The target is the death effector domain of the viral CASP8 and FADD-like apoptosis regulator from equine herpesvirus 2: PFRCLMALVNDFLSDKEVEEMYFLCAPRLESHLEPGSKKSFLRLASLLEDLELLGGDKLTFLRHLLTTIGRADLVKNLQV

The starting design is an 89-residue minibinder: NNDNEIIPKAVYNRTARALQIGLGEGDFREAAKQLRKLAKDVEELAKQGTPEALDVASLFRKANLFFKFIAEDENPEEYAELMAEEAAS

Computed backbone of the complex, before any changes:
Amino acid sequence: PFRCLMALVNDFLSDKEVEEMYFLCAPRLESHLEPGSKKSFLRLASLLEDLELLGGDKLTFLRHLLTTIGRADLVKNLQV
Amino acid sequence: NNDNEIIPKAVYNRTARALQIGLGEGDFREAAKQLRKLAKDVEELAKQGTPEALDVASLFRKANLFFKFIAEDENPEEYAELMAEEAAS
């Protein structure tokens, strides 16, 4: 379920929306990113999991991110 | 190239600092205050003939909102005080 939800969100986000999410998270991501690497939502989700900001029972941070970028429609898909 | 960008390097540096204060150091109230001021400064830049800066100001407004969401979760009473201060300004 959690991995399936992440794949679903990944399929619905545009590159611009993903760039905005990376910008918002930048201070927590900078030590884990290579310059020029492809920025994908799945990569972001993996990084947020490593940082303990995201998990099957820990979705609040992601809900805030999605709402912030104007994708509250996707927040409804994350209801547990 | 920062010199070819619409936004001065000083704004970029202030942005990096504000994001670090918030998500890096956990002071979301202070980060939100700095991002609000940044957005206003960039919006003023746009009025002075750099309308492309509005997209950047919008991003700063989004960051302000994001940190307010987190601040509300962590300390609703202090968040309410922040919002009251903003309404009065």

The site is largely helical and hydrophobic. Binder helix 1 lies against target Phe23, Pro27 and Arg28, while binder helix 3 reaches from target Glu20, Phe23 and Leu24 across to Phe61, His64 and Thr68. All structures and binding effects here are computed, and none is measured. Each mutant is made from the working design, the best so far.

## Mutant 1

What happens when binder Leu35 in helix 2 changes to Phe, along with Ala80 to Lys and Ala88 to Leu in helix 4?

Result: Predicted affinity increases, and this becomes the working design. Unlike the leucine, Phe35 reaches target Phe23, and binder Leu19 gains target Leu24. Positions 80 and 88 make no lasting target contact. Aromatic packing may help, but the mutations are not tested separately.

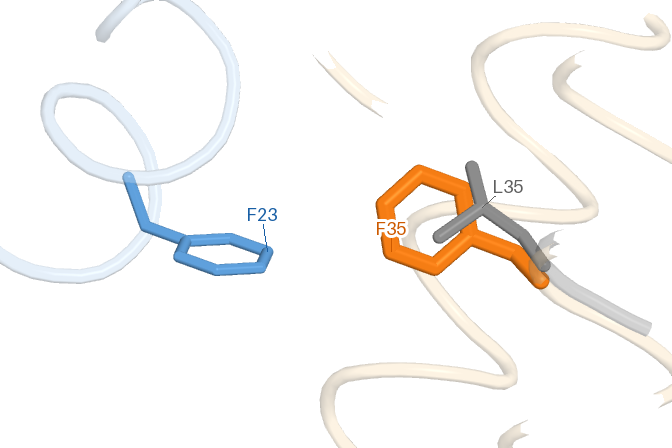
Leu35 to Phe beside target Phe23, with the old side chain gray, the new one orange and the target blue. The close-ups each come from a single predicted structure, whose polar contacts are dashed; only those that persist from model to model count as bonds in the text.

## Mutant 2

What does binder Glu77 to Ala, in helix 4, do?

Result: The predicted effect is neutral, so Glu77 stays. Neither side chain engages the target steadily, which may be why the charge is dispensable.

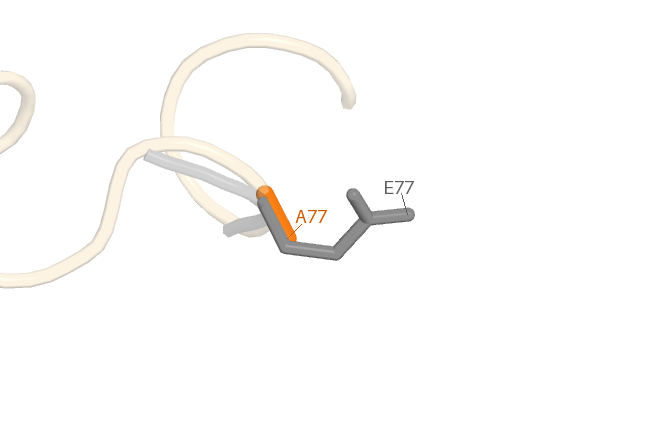
Glu77 to Ala, with no target residue near enough to draw.

## Mutant 3

How does the binder fare with Asn1 to Gln at its tip, Phe35 to Val in helix 2 and Phe66 to Asn in helix 3?

Result: It underperforms in silico and is dropped. Binder Phe66 nestles among target Leu24, Phe61, His64, Leu65 and Thr68, whereas the smaller, polar Asn retains only Leu24 and Thr68. Val35 loses target Phe23, and position 1 stays off the interface. Poorer hydrophobic packing is a likely cause, though the blame cannot be divided.

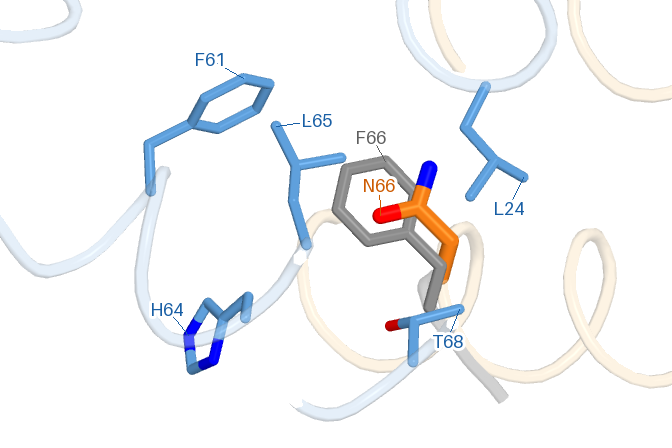
Phe66 to Asn among target Leu24, Phe61, His64, Leu65 and Thr68.

## Mutant 4

What follows from Leu19 to Gly and Gln20 to Asn in binder helix 1?

Result: Predicted affinity is about the same, and neither mutation is kept. Leu19 covers target Phe23, Leu24 and Pro27, while Gly only grazes Pro27, as does either residue at position 20. New contacts elsewhere may compensate, including a backbone hydrogen bond between binder Leu23 and target Arg28.

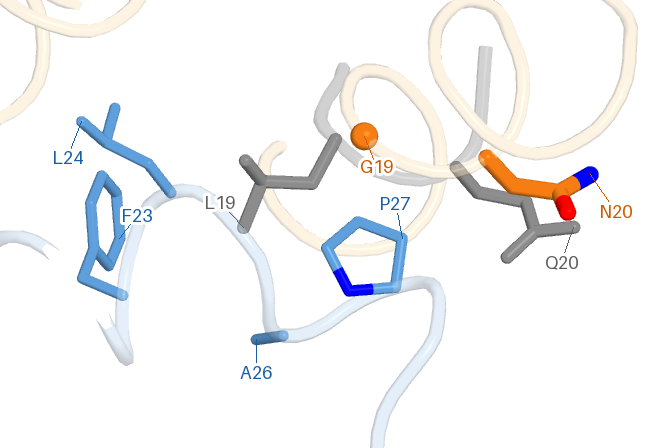
Leu19 to Gly and Gln20 to Asn near target Phe23, Leu24 and Pro27.

## Mutant 5

What is the effect of binder Asn2 to Thr, in the opening loop, with Leu23 to Ile in helix 1?

Result: The modelled interaction gets much weaker, and the mutant is discarded. Ile23 keeps target Arg28 and Phe61, trades Cys25 for Pro27 and adds a backbone hydrogen bond to Arg28. Binder Leu19, Phe35 and Leu59 lose target Leu24, Phe23 and Glu20 respectively, while position 2 has no stable partner. Isoleucine's branching near the backbone may disturb the fit, but the contacts hardly explain so large a drop.

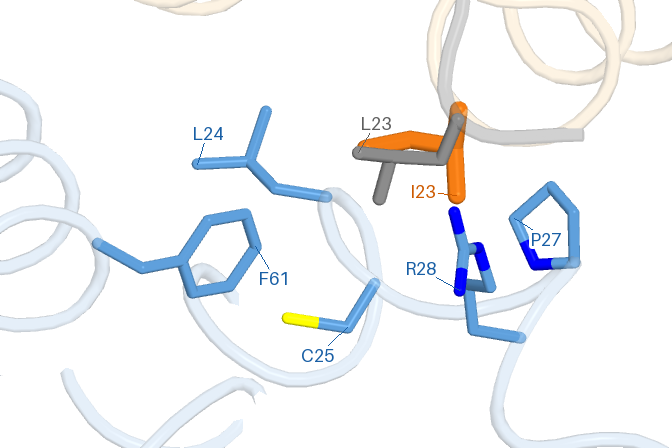
Leu23 to Ile beside target Cys25, Pro27, Arg28 and Phe61.

## Mutant 6

What does Phe66 to Thr, in binder helix 3, do alone?

Result: Predicted affinity decreases sharply, so Phe66 stays. The mutant cannot be placed reliably on the target, leaving its contacts unknown. Threonine is probably too small and polar to replace a ring that spans target Leu24, Phe61 and Leu65.

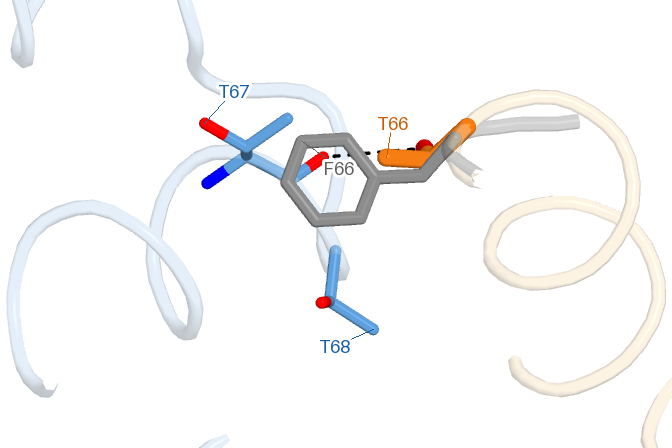
Phe66 to Thr near target Thr67 and Thr68, with the old binder overlaid on the new pose.

## Mutant 7

How do binder Asn1 to Ser at the tip, Leu19 to Gly in helix 1 and Asp55 to Glu in helix 3 combine?

Result: The mutant roughly matches the working design in silico and is not adopted. Glu55 forms a salt bridge with target Lys16 that Asp lacks, but also approaches the negative target Glu20. Gly19 gives up most of the leucine's packing, binder Asp73 loses its hydrogen bond to target His64, and position 1 remains uninvolved. Gains and losses may cancel.

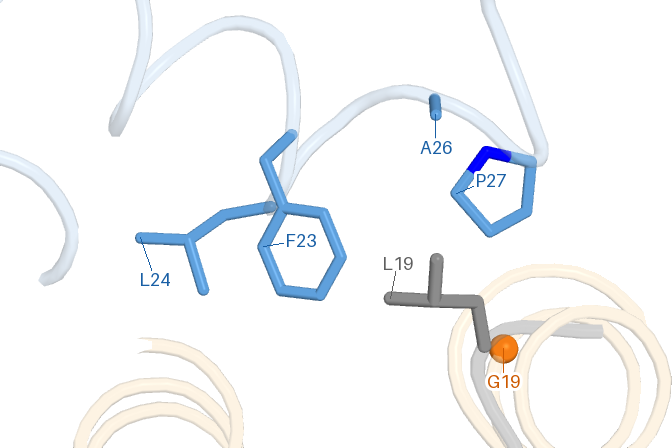
Leu19 to Gly near target Phe23, Leu24 and Pro27.

## Mutant 8

What comes of Leu23 to Gln in binder helix 1, with Lys62 to Tyr and Asp73 to Val in helix 3?

Result: The predicted effect is strongly negative, and none is kept. The binder sits differently, with Gln23 losing the leucine's hold on target Cys25, Arg28 and Phe61. Tyr62 exchanges a salt bridge to target Glu20 for contact with Phe23, Leu24 and Pro27, and Val73 loses the hydrogen bond to target His64. Any of these could contribute.

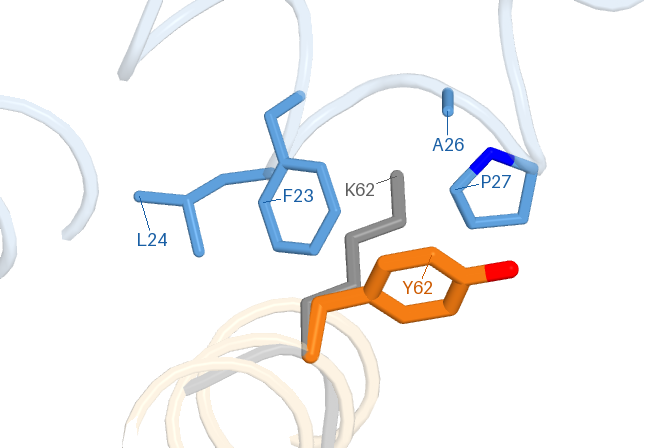
Lys62 to Tyr near target Phe23, Leu24 and Pro27, with the old binder overlaid on the new pose.

## Mutant 9

What does Asp55 to Glu, in binder helix 3, do by itself?

Result: The modelled interaction gets slightly stronger, and Glu55 joins the working design. Asp has no steady partner, while Glu pairs with target Lys16. Its extra methylene presumably brings the same charge within reach.

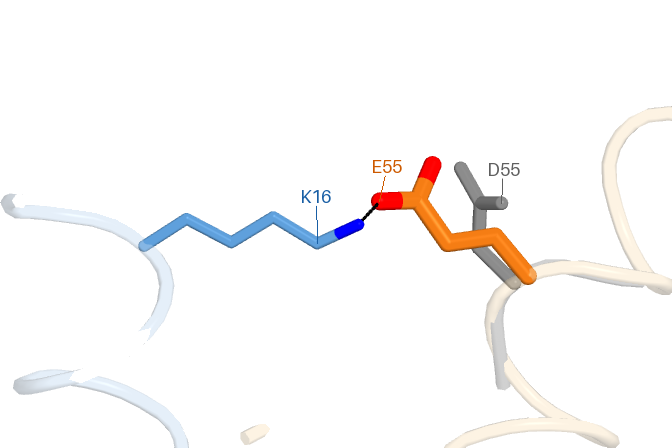
Asp55 to Glu beside target Lys16.

## Mutant 10

With Glu55 in place, does Glu77 to Ala in binder helix 4 matter?

Result: Predicted affinity again holds level, and Glu77 remains. The position still makes no consistent target contact with either side chain.

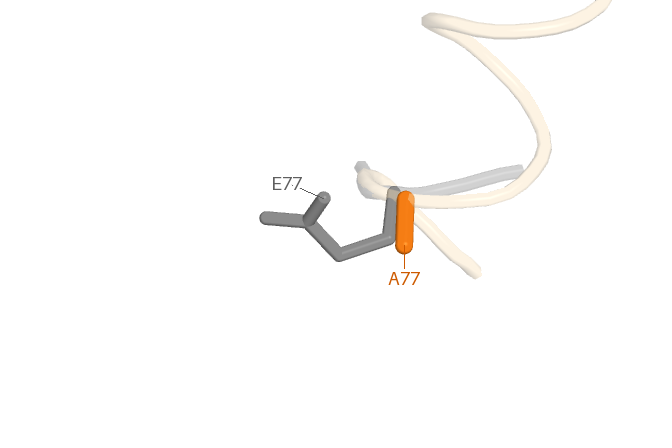
Glu77 to Ala, with no target residue in drawing range.

## Mutant 11

What happens with Ile7 to Thr in the binder's opening loop and Val11 to Leu in helix 1?

Result: The mutant outperforms the working design in silico and replaces it. Neither position holds a target contact before or after. However, binder Tyr12 and Ala16 now meet target Phe23, and binder Gln20 takes over target Pro27 from Leu19, while binder Leu23 loses packing against target Cys25 and Arg28. This suggests that helix 1 settles differently, through either mutation or both.

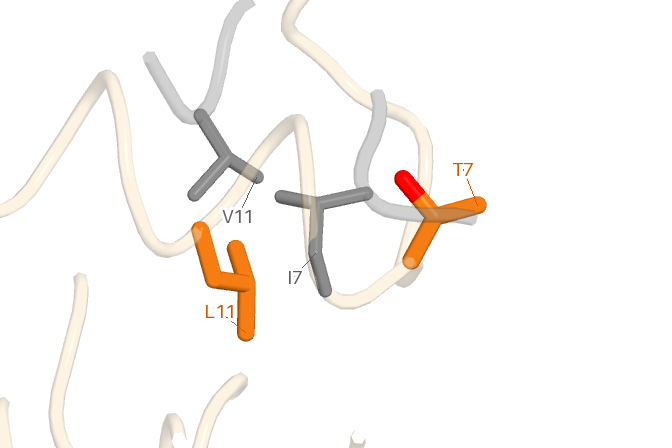
Ile7 to Thr and Val11 to Leu, with no target residue close enough to show.

## Mutant 12

How does the binder respond to Phe66 to Thr together with Phe69 to His, both in helix 3?

Result: It underperforms by a wide margin in silico, so both phenylalanines stay. Thr66 retains target Leu24 and Phe61 but loses His64, Leu65 and Thr68. Position 69 shifts from target His64 and Thr67 to Thr60, Phe61 and His64, and binder Asp73 loses its hydrogen bond. Mutant 6 suggests that Thr66 suffices for the decline, leaving the role of His69 open.

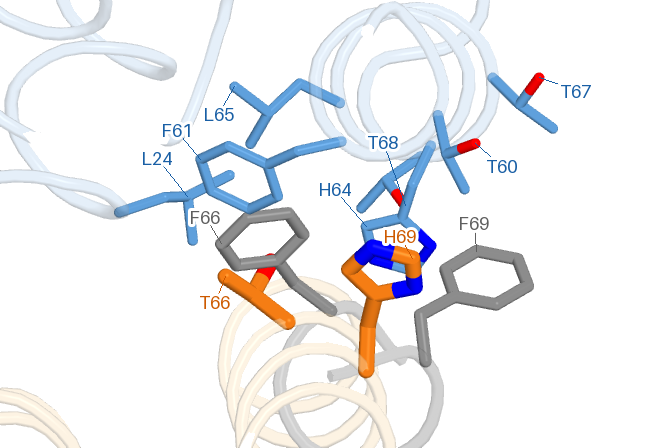
Phe66 to Thr and Phe69 to His against target Leu24, Phe61, His64 and their neighbours.

## Mutant 13

What does Gln20 to Tyr do in binder helix 1?

Result: The modelled interaction is essentially unchanged, and Gln20 stays. Tyr keeps target Pro27 and extends to Glu30. The added contact brings no clear predicted benefit, perhaps because it lies at the rim of the site.

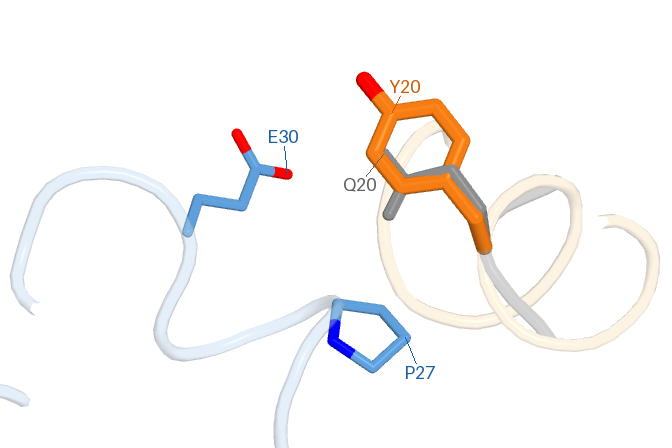
Gln20 to Tyr beside target Pro27 and Glu30.

## Mutant 14

What about Tyr12 to Arg in binder helix 1, with Ala63 to Ser in helix 3?

Result: The predicted effect is negligible, and neither is carried forward. Arg12 rests against target Phe23 as Tyr does, plausibly through its hydrocarbon stem. Both Ala63 and Ser63 merely brush target Phe23 and Leu24.

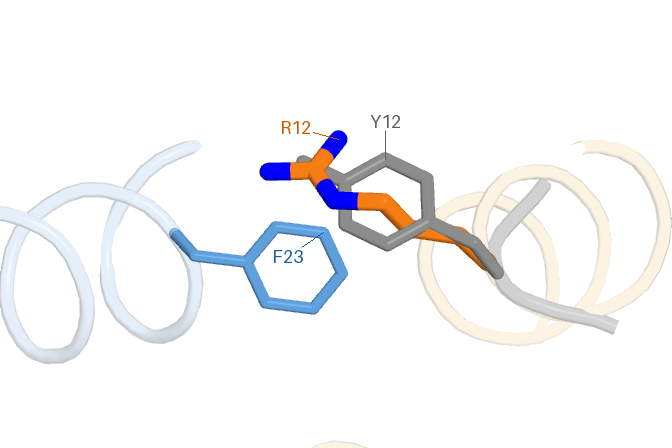
Tyr12 to Arg beside target Phe23.

## Mutant 15

How does Gln20 to Arg, in binder helix 1, compare?

Result: Predicted affinity scarcely moves, so the working design stands. Arg trades contact with target Pro27 for a salt bridge to Glu30. The cost of shedding water and ordering a flexible side chain may offset that attraction.

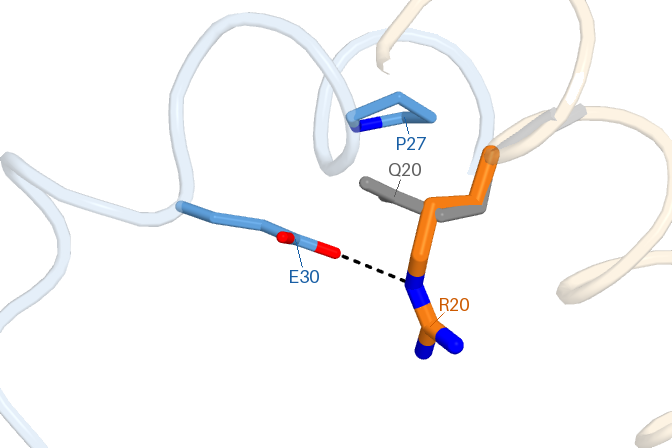
Gln20 to Arg beside target Pro27 and Glu30.

## The design and its target

The best design is mutant 11, which far outperforms the start in silico and has a confidently predicted interface. It carries Ile7 to Thr, Val11 to Leu, Leu35 to Phe, Asp55 to Glu, Ala80 to Lys and Ala88 to Leu.

Its sequence is: NNDNEITPKALYNRTARALQIGLGEGDFREAAKQFRKLAKDVEELAKQGTPEALEVASLFRKANLFFKFIAEDENPEEYKELMAEEALS

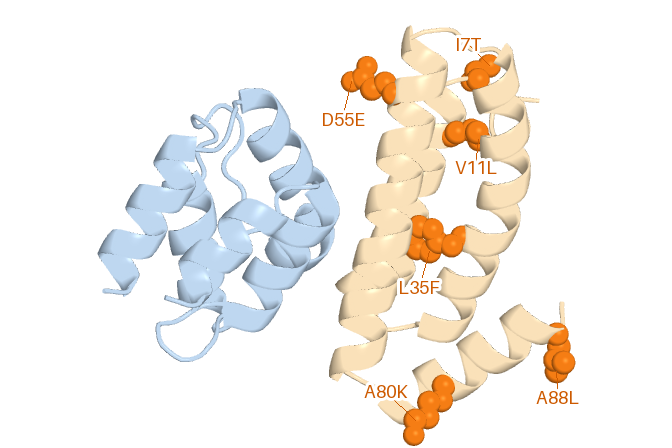
The final complex, with the target pale blue, the binder pale orange and side chains that differ from the start as orange spheres.

Above all, the predictions favor a large hydrophobic ring at binder position 66, seated among target Leu24, Phe61, His64, Leu65 and Thr68 and flanked by binder Phe69 and Ile70. Binder Tyr12, Thr15, Ala16, Leu19 and Leu59 surround target Phe23 in a seemingly more forgiving patch, where mutants carrying Arg12 or Gly19 hold level.

Around this core, binder Lys62, Asp73 and Glu74 supply polar partners for target Glu20, His64 and Arg28 respectively. Glu is slightly favored over Asp at binder position 55, although its salt bridge, like the Phe35 contact, is not steady in the final model.

The predictions argue against small polar residues at binder position 66. Less certainly, since those mutations come in groups, they favor keeping binder Leu23, Lys62 and Asp73. Reaching for target Glu30 from binder position 20, or removing the charge at binder position 77, offers no predicted gain.